# Fitting a helical minibinder to an Advenella DUF7079 protein

The surface that this 93-residue minibinder covered on the DUF7079 domain-containing protein from Advenella combined a helix face with a neighbouring loop, offering hydrophobic footholds among many acidic side chains. All structures, and all verdicts on whether binding rose, fell or held steady, came from computation rather than measurement.

Target sequence: MAKNPVDFTDQKIKERLDIWTALSEIFVNVEQTQEEFDQHLDIIARNVAPMGYSLESLNNIIVNEIGPLFIKNFSILNPLPETDFWTREQVETIMKQFRAQRNTLDGRAQRLFMKDPLKNPTVSRRWKGLQERLTKLGVTQT

Starting binder: MTRRTYRFTQKLLKALEEGRSLDFARFRARRILNRIMRRSEARGGPTPAALQSIAALKPLAQAKTTEERIALARKFIAEYEASGGSSSDDDDD

Predicted structure:
């Protein structure tokens, strides 16, 4: 049994790639008008809702899978490609590179490397708005 | 269109080929178009480079089907590449 909830086997990457790509949209570092913010979240919600994840599962994916890497898009030393959005191919490449980096770190270095994405106020606001929309589309907490 | 708009169009085409929704593509094209138009207004009017980008982005934003949008994206990419790449690109955005 894996003790690390982020097990990035090739099979796991294949299974998660669509939801990771959809959720990557909350990590774009661009200014948005209120209209753009609302339209963007509506589009993300319509894409995510039919994928079959609960809000609890989505929160776990954000916090433990995609967010610890993609939050670096807000860092001064941003390692991610500059973009208004990531393609599915880009998300796959980024997550494979993250796997390779994580596998070379010891446990203490790994903990310092991993950040809580929901401490970022932009990401937190987007996730809150997305949850509201997903709830209206019938996505349950559990 | 400008080099920056060309790179955006290439990335949008890739996203459409990956199955991204019609709503996503329209939103992205419209957002970039609006940004160019706002910058042009603040500058006192669009540059020739901005006009070229608007001419490509408007049809991309207005396309009603994914097939139409892919065809337009491929057309504009091919036209840019055949022209050898415009030298007027860097100030568009």
């Amino acid at each position: 049994m894996a003790k690390n909830p982020v097990d990035f086997t090739d099979q796991k990457i294949k299974e998660r790639l669509d939801i990771w790509t959809a959720l990557s949209e909350i990590f774009v570092n661009v200014e948005q008008t209120q209209e753009e913010f609302d339209q963007h979240l509506d589009i993300i919600a319509r894409n995510v809702a039919p994928m079959g994840y609960s809000l609890e599962s989505l929160n776990n994916i954000i916090v433990n899978e995609i967010g610890p890497l993609f939050i670096k898009n807000f860092s001064i030393l941003n390692p991610l490609p500059e973009t208004d959005f990531w393609t599915r191919e880009q998300v796959e490449t980024i997550m494979k590179q993250f796997r390779a980096q994580r596998n070379t770190l010891d446990g203490r270095a790994q903990r310092l490397f991993m950040k809580d994405p929901l401490k970022n106020p932009t990401v937190s606001r987007r996730w809150k708005g997305l949850q509201e929309r997903l709830t209206k589309l019938g996505v349950t907490q559990t | 269109m400008t080099r920056r708009t060309y790179r955006f169009t290439q990335k949008l085409l890739k996203a459409l080929e990956e199955g991204r929704s019609l709503d996503f593509a329209r939103f992205r094209a419209r957002r970039i178009l609006n940004r160019i138009m706002r910058r042009s207004e603040a500058r006192g009017g669009p540059t020739p480079a901005a006009l070229q980008s608007i001419a490509a982005l408007k049809p991309l934003a207005q396309a009603k089907t994914t097939e139409e949008r892919i065809a337009l994206a491929r057309k504009f990419i091919a036209e840019y590449e055949a022209s050898g790449g415009s030298s007027s690109d860097d100030d568009d955005d």

The binder's first helix lay along target Phe85, Thr87 and Glu89. Its second helix crossed the target helix bearing Glu36, His40, Ile43 and Arg46, and also reached Phe85. Each mutant was made from the parent sequence, meaning the best design up to that point.

## 1. K11P+R35W

With K11P+R35W, the modelled interface deteriorated. Binder Lys11 had hydrogen-bonded to target Thr83 and the Phe85 backbone while resting against Phe85 and Thr87. Proline kept only the packing against Phe85 and may have strained the first helix. Binder Arg35 had grazed target Asp84, whereas tryptophan found no lasting partner.

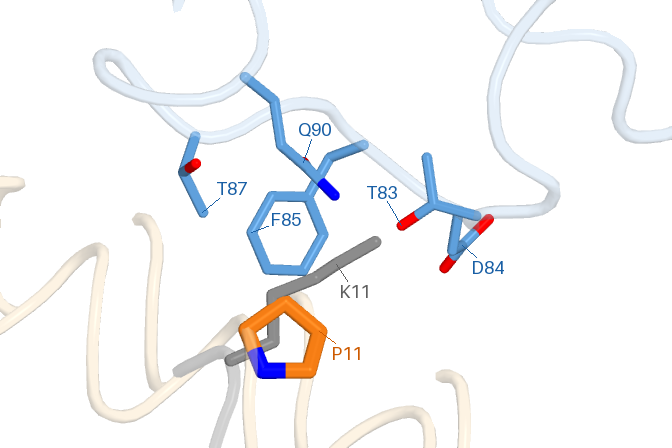
K11P beside target Thr83, Phe85 and Thr87, with the old side chain in gray, the new one in orange and target residues in blue. In every panel, a dashed line is a polar contact in that particular model; the description keeps to bonds found in a majority of the models.

## 2. R20M+F27T

R20M+F27T was predicted to diminish binding. Methionine in the binder's loop gave up Arg20's salt bridge to target Glu25 and its hydrogen bond to the Trp86 backbone. Binder Phe27 had spread across target Glu36, Gln39, His40 and Ile43, of which the small threonine reached only Ile43. Either loss could have contributed.

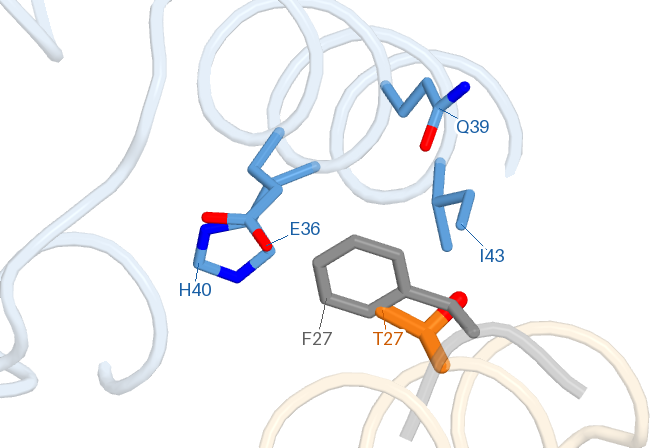
F27T with target Glu36, Gln39, His40 and Ile43.

## 3. F24V+F27Y

The modelled interface deteriorated sharply with F24V+F27Y. Binder Tyr27 preserved the ring's contacts and added a hydrogen bond to target Gln32. Val24, however, met target Ile43 instead of Phe85, and binder Arg28 lost its hydrogen bonds to target His40 and the Asp84 backbone. Losing the aromatic pairing with Phe85 was a plausible cause, though not an isolated one.

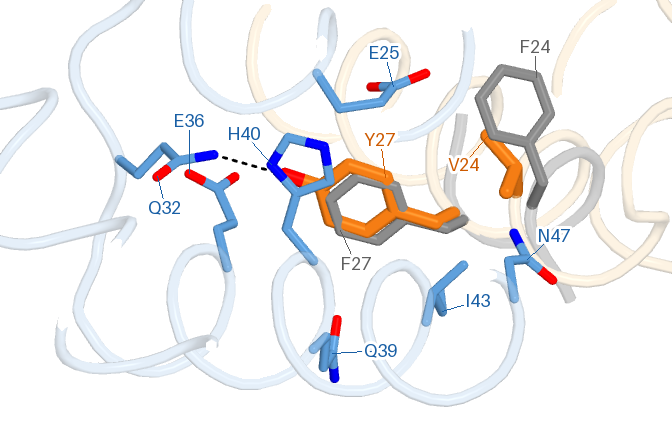
F24V and F27Y among target Gln32, His40, Ile43 and their neighbours.

## 4. D23N+R35K

Predicted binding diminished with D23N+R35K. Binder Asp23 had leaned on target Ile43 and formed a salt bridge with Arg46, while the similarly sized but neutral asparagine only brushed them. This suggested that the charge mattered, although binder position 35 also lost its faint contact with target Asp84.

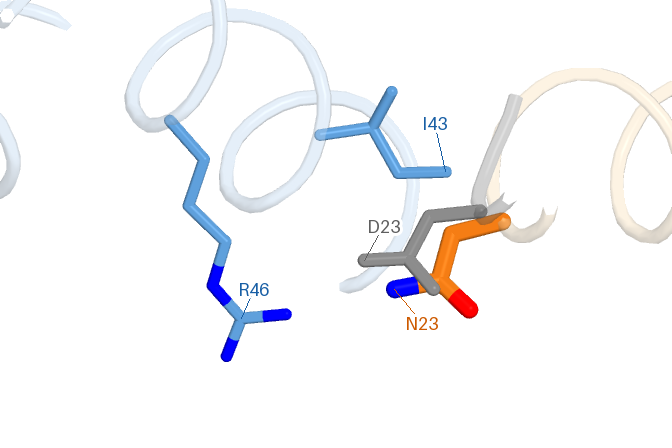
D23N next to target Ile43 and Arg46.

## 5. E18Q+F27L

E18Q+F27L was expected to diminish binding greatly. In the parent sequence, Glu18 had hydrogen-bonded to the backbone of target Arg88 and Glu89, and Phe27 had covered the target helix. The mutant could not be placed reliably on the target, so there were no new contacts to explain the result.

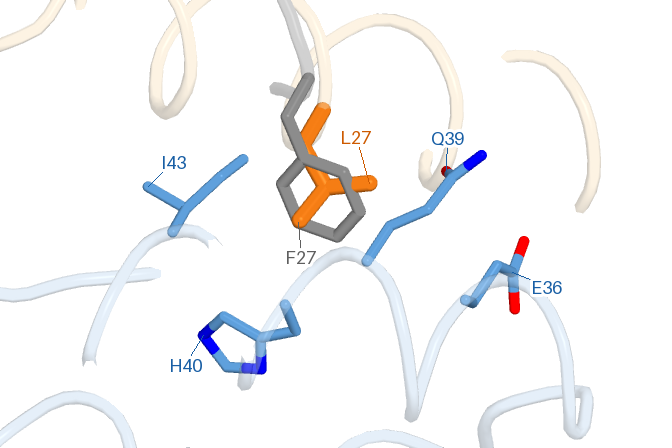
F27L shown with target Glu36, Gln39, His40 and Ile43.

## 6. E18D+F27W

E18D+F27W made the modelled interface deteriorate badly. The binder's shorter Asp18 lost the backbone hydrogen bonds and merely skimmed target Arg88. Its Trp27 retained target Gln39, His40 and Ile43 but not Glu36, and binder Arg28 no longer bonded to target His40. Too little reach at one position or too much bulk at the other may have been responsible.

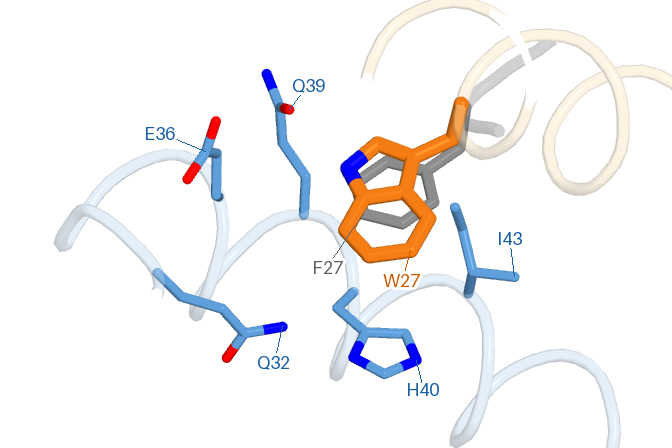
F27W alongside target Glu36, Gln39, His40 and Ile43.

## 7. F24K+F27L

Predicted binding fell steeply for F24K+F27L. The substitutions removed the binder rings that had met target Phe85 and the helix around His40, and no trustworthy binding arrangement emerged. A charged lysine and a smaller leucine presumably made poor replacements for those broad hydrophobic faces.

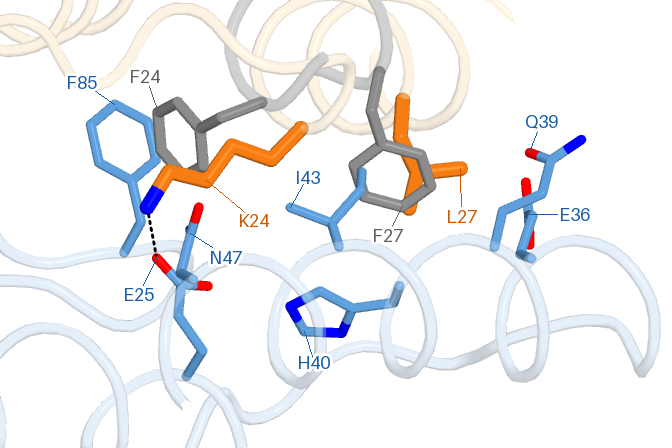
F24K and F27L with target His40, Ile43, Phe85 and nearby residues.

## 8. K14Q+D23K

K14Q+D23K was predicted to diminish binding severely. Binder Lys14 had paired with target Glu89, and binder Asp23 with target Arg46. One charge was now removed and the other reversed. Repulsion from Arg46 was a reasonable suspicion, but the mutant's placement was too uncertain to show it.

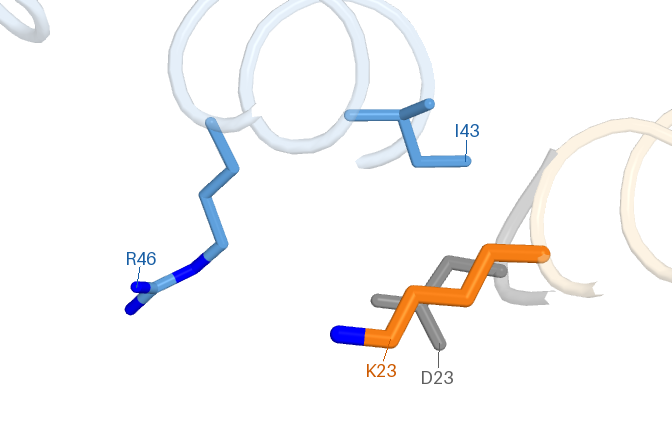
D23K near target Ile43 and Arg46.

## 9. R4K+D23E

The modelled interface improved with R4K+D23E, which became the parent sequence. Binder position 4 had no stable target contact before or after, and Glu23 kept aspartate's contact with target Ile43 and its salt bridge to Arg46. The longer acid may have reached more comfortably, but the contacts themselves did not explain the gain.

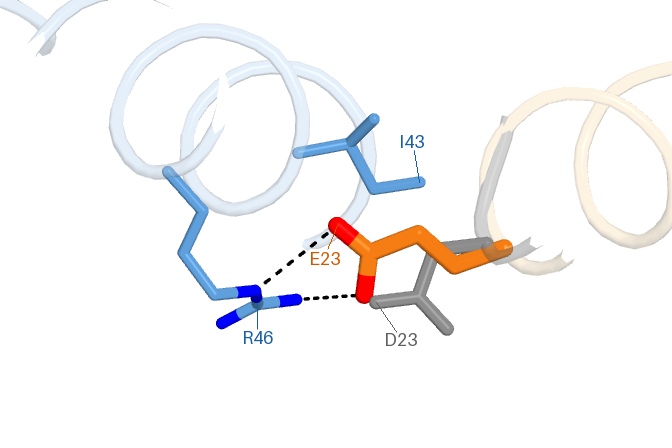
D23E facing target Ile43 and Arg46.

## 10. E23M+F27L

With E23M+F27L, predicted binding diminished drastically. Methionine removed the binder's acid opposite target Arg46, leucine replaced the ring on the target helix, and the complex could not be modelled with confidence. Every mutant carrying F27L had ended this way, which implicated leucine, although it was never tested alone.

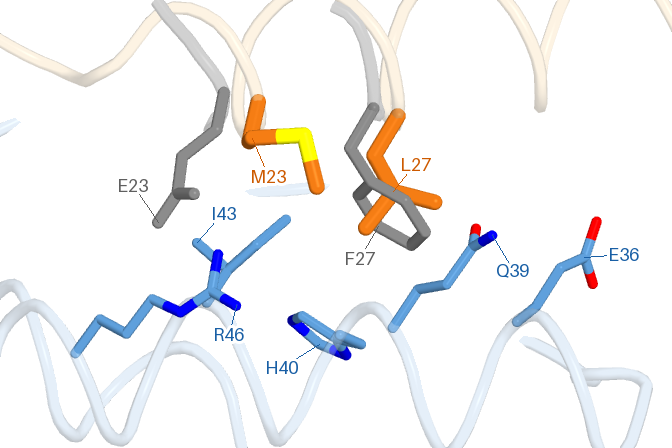
E23M and F27L with target Glu36, His40, Ile43 and Arg46.

## 11. K11N+I32R

K11N+I32R was predicted to boost binding, and both substitutions were carried forward. Binder Asn11 gave up the salt bridge that Lys11 made to target Glu82 in this parent sequence, but kept the Phe85 and Thr87 contacts and added hydrogen bonds to Thr83 and Gln90. Binder Lys4 took over the pairing with Glu82.

On the second helix, Arg32 formed a salt bridge with target Asp84, which isoleucine had hardly reached. Both the compact amide and the added positive charge seemed suited to this polar, acidic loop.

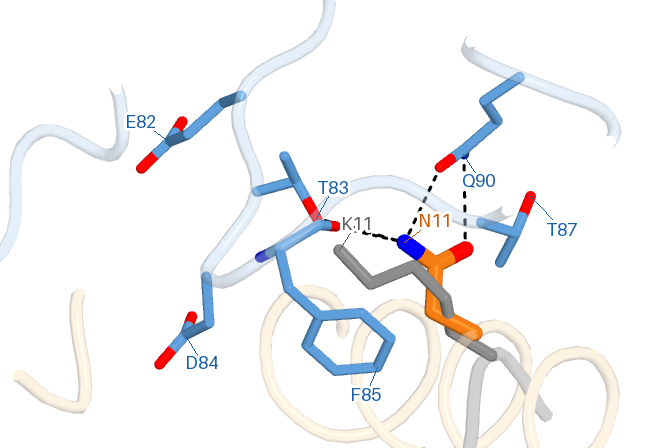
K11N amid target Glu82, Thr83, Phe85, Thr87 and Gln90.

## 12. N11Y+E18Y

N11Y+E18Y left predicted binding about level, so the parent sequence stayed. Binder Tyr11 lost asparagine's hydrogen bonds but lay against target Phe85, Thr87 and Gln90. Binder Tyr18 exchanged glutamate's bonds to the target backbone for hydrogen bonds to target Asp18 and Arg88. The new contacts apparently offset the lost ones.

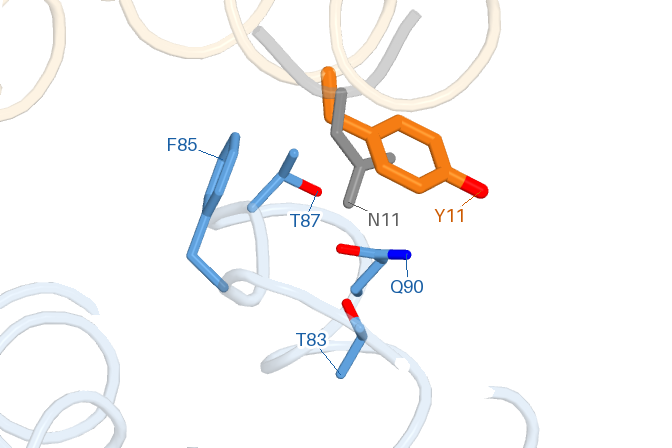
N11Y beside target Thr83, Phe85, Thr87 and Gln90.

## 13. K4N+F24E

The modelled interface deteriorated heavily under K4N+F24E. Binder Asn4 lost the salt bridge to target Glu82. Glu24 touched target Ile43 and hydrogen-bonded to Asn47, but left Phe85, as did binder Phe8. The new polar contacts probably could not repay the loss of aromatic cover around that target ring.

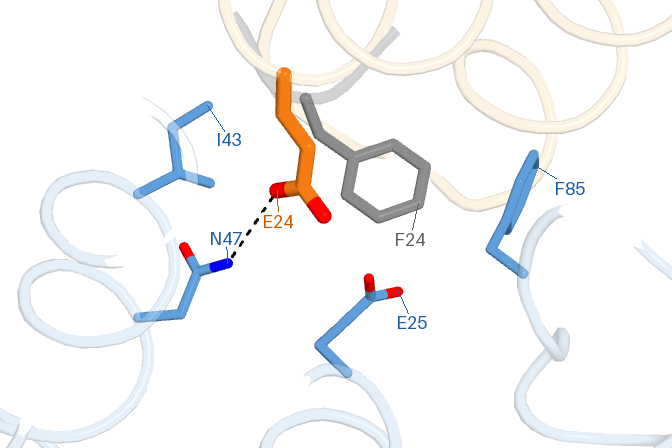
F24E with target Glu25, Ile43, Asn47 and Phe85.

## 14. R20M+R31L

The modelled interface held steady with R20M+R31L, and the mutant was not kept. Binder Met20 traded a hydrogen bond to the target's Trp86 backbone for contact with Phe85. Binder Leu31 rested against target Glu36, giving up arginine's hydrogen bonds to Gln32, His40 and the Asp84 backbone. Tolerance of R20M here hinted that F27T had hurt mutant 2, although the parent sequences differed.

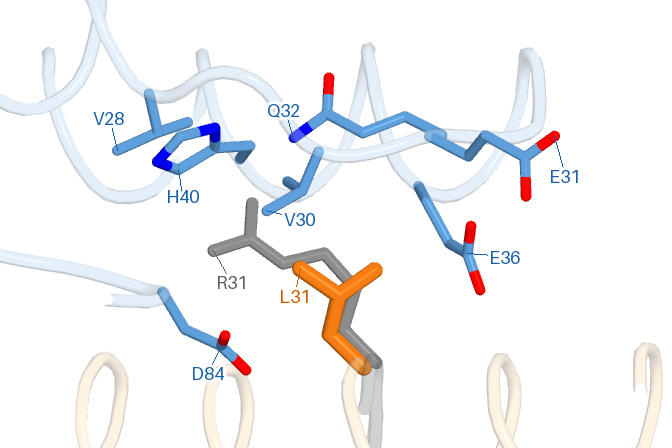
R31L among target Val30, Gln32, Glu36, His40 and Asp84.

## 15. K14V+R28V

K14V+R28V improved the modelled interface and gave the new parent sequence. Binder Val14 stayed against target Thr87 and binder Val28 against target Phe85, while their predecessors' salt bridges to Glu89 and Glu25 disappeared. The contacts alone did not account for the improvement. Perhaps compact nonpolar side chains supplied the packing without the cost of immobilizing and desolvating long, charged ones.

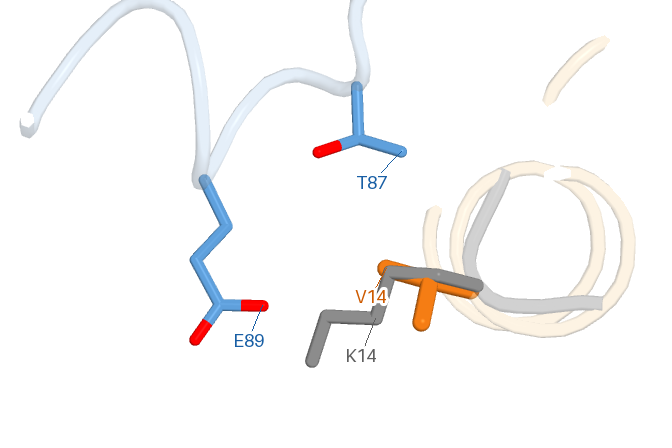
K14V next to target Thr87 and Glu89.

## 16. N11K+V14Q

Predicted binding was essentially unchanged by N11K+V14Q, and the parent sequence was retained. Binder Lys11 kept the contacts with target Phe85 and Thr87 but lost the hydrogen bond to Gln90. Binder Gln14 remained against target Thr87 and gained a hydrogen bond to Glu89, possibly an even trade.

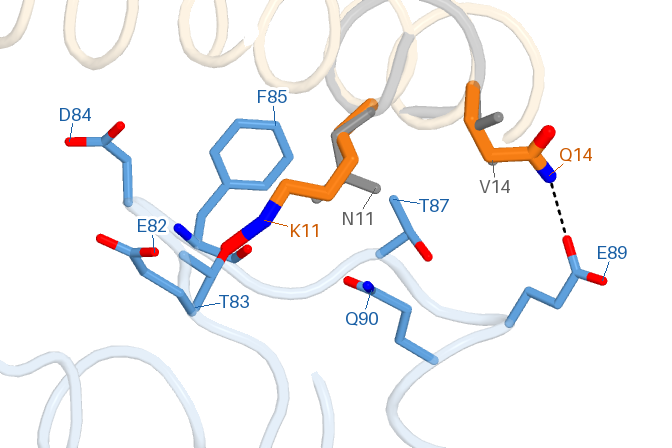
N11K and V14Q with target Phe85, Thr87, Glu89 and Gln90.

## The final design and what the predictions favored

The best design was mutant 15, carrying R4K+K11N+K14V+D23E+R28V+I32R. It was predicted to bind far better than the starting design, and its interface was modelled with confidence.

Final binder: MTRKTYRFTQNLLVALEEGRSLEFARFVARRRLNRIMRRSEARGGPTPAALQSIAALKPLAQAKTTEERIALARKFIAEYEASGGSSSDDDDD

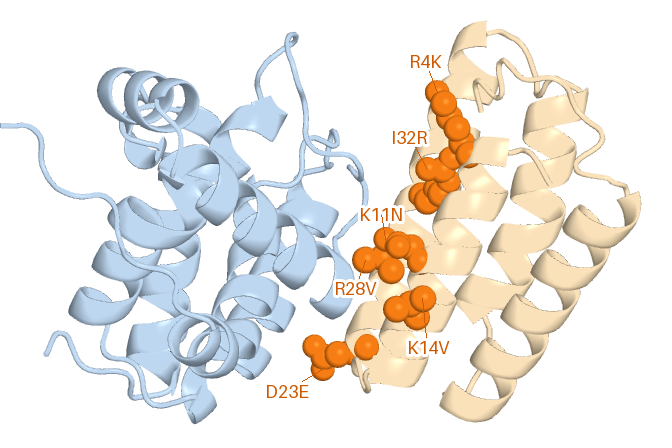
The whole final complex, with the target in pale blue, the binder in pale orange and side chains that differ from the start as orange spheres.

The predictions favored a hydrophobic centre, with binder Phe8, Ala15, Phe24 and Val28 gathered around target Phe85, and binder Phe27 lying across the target helix at His40 and Ile43. Every mutant that replaced Phe24 or Phe27 fared worse, even with another aromatic at 27, though each carried a second substitution.

Around that centre, they favored complementary charges: binder Glu23 opposite target Arg46, binder Arg32 and Arg35 at target Asp84, and binder Arg38 at target Glu36. On the first helix, Asn11 and Glu18 supplied hydrogen bonds to the target backbone, although a pair of tyrosines did about as well. Not every polar contact was needed, since valines at binder positions 14 and 28 together outperformed salt-bridging residues, and positions 20 and 31 jointly tolerated nonpolar side chains.

The predictions argued against proline at binder position 11, neutralizing or reversing the acid at 23, and above all giving up either phenylalanine at 24 or 27.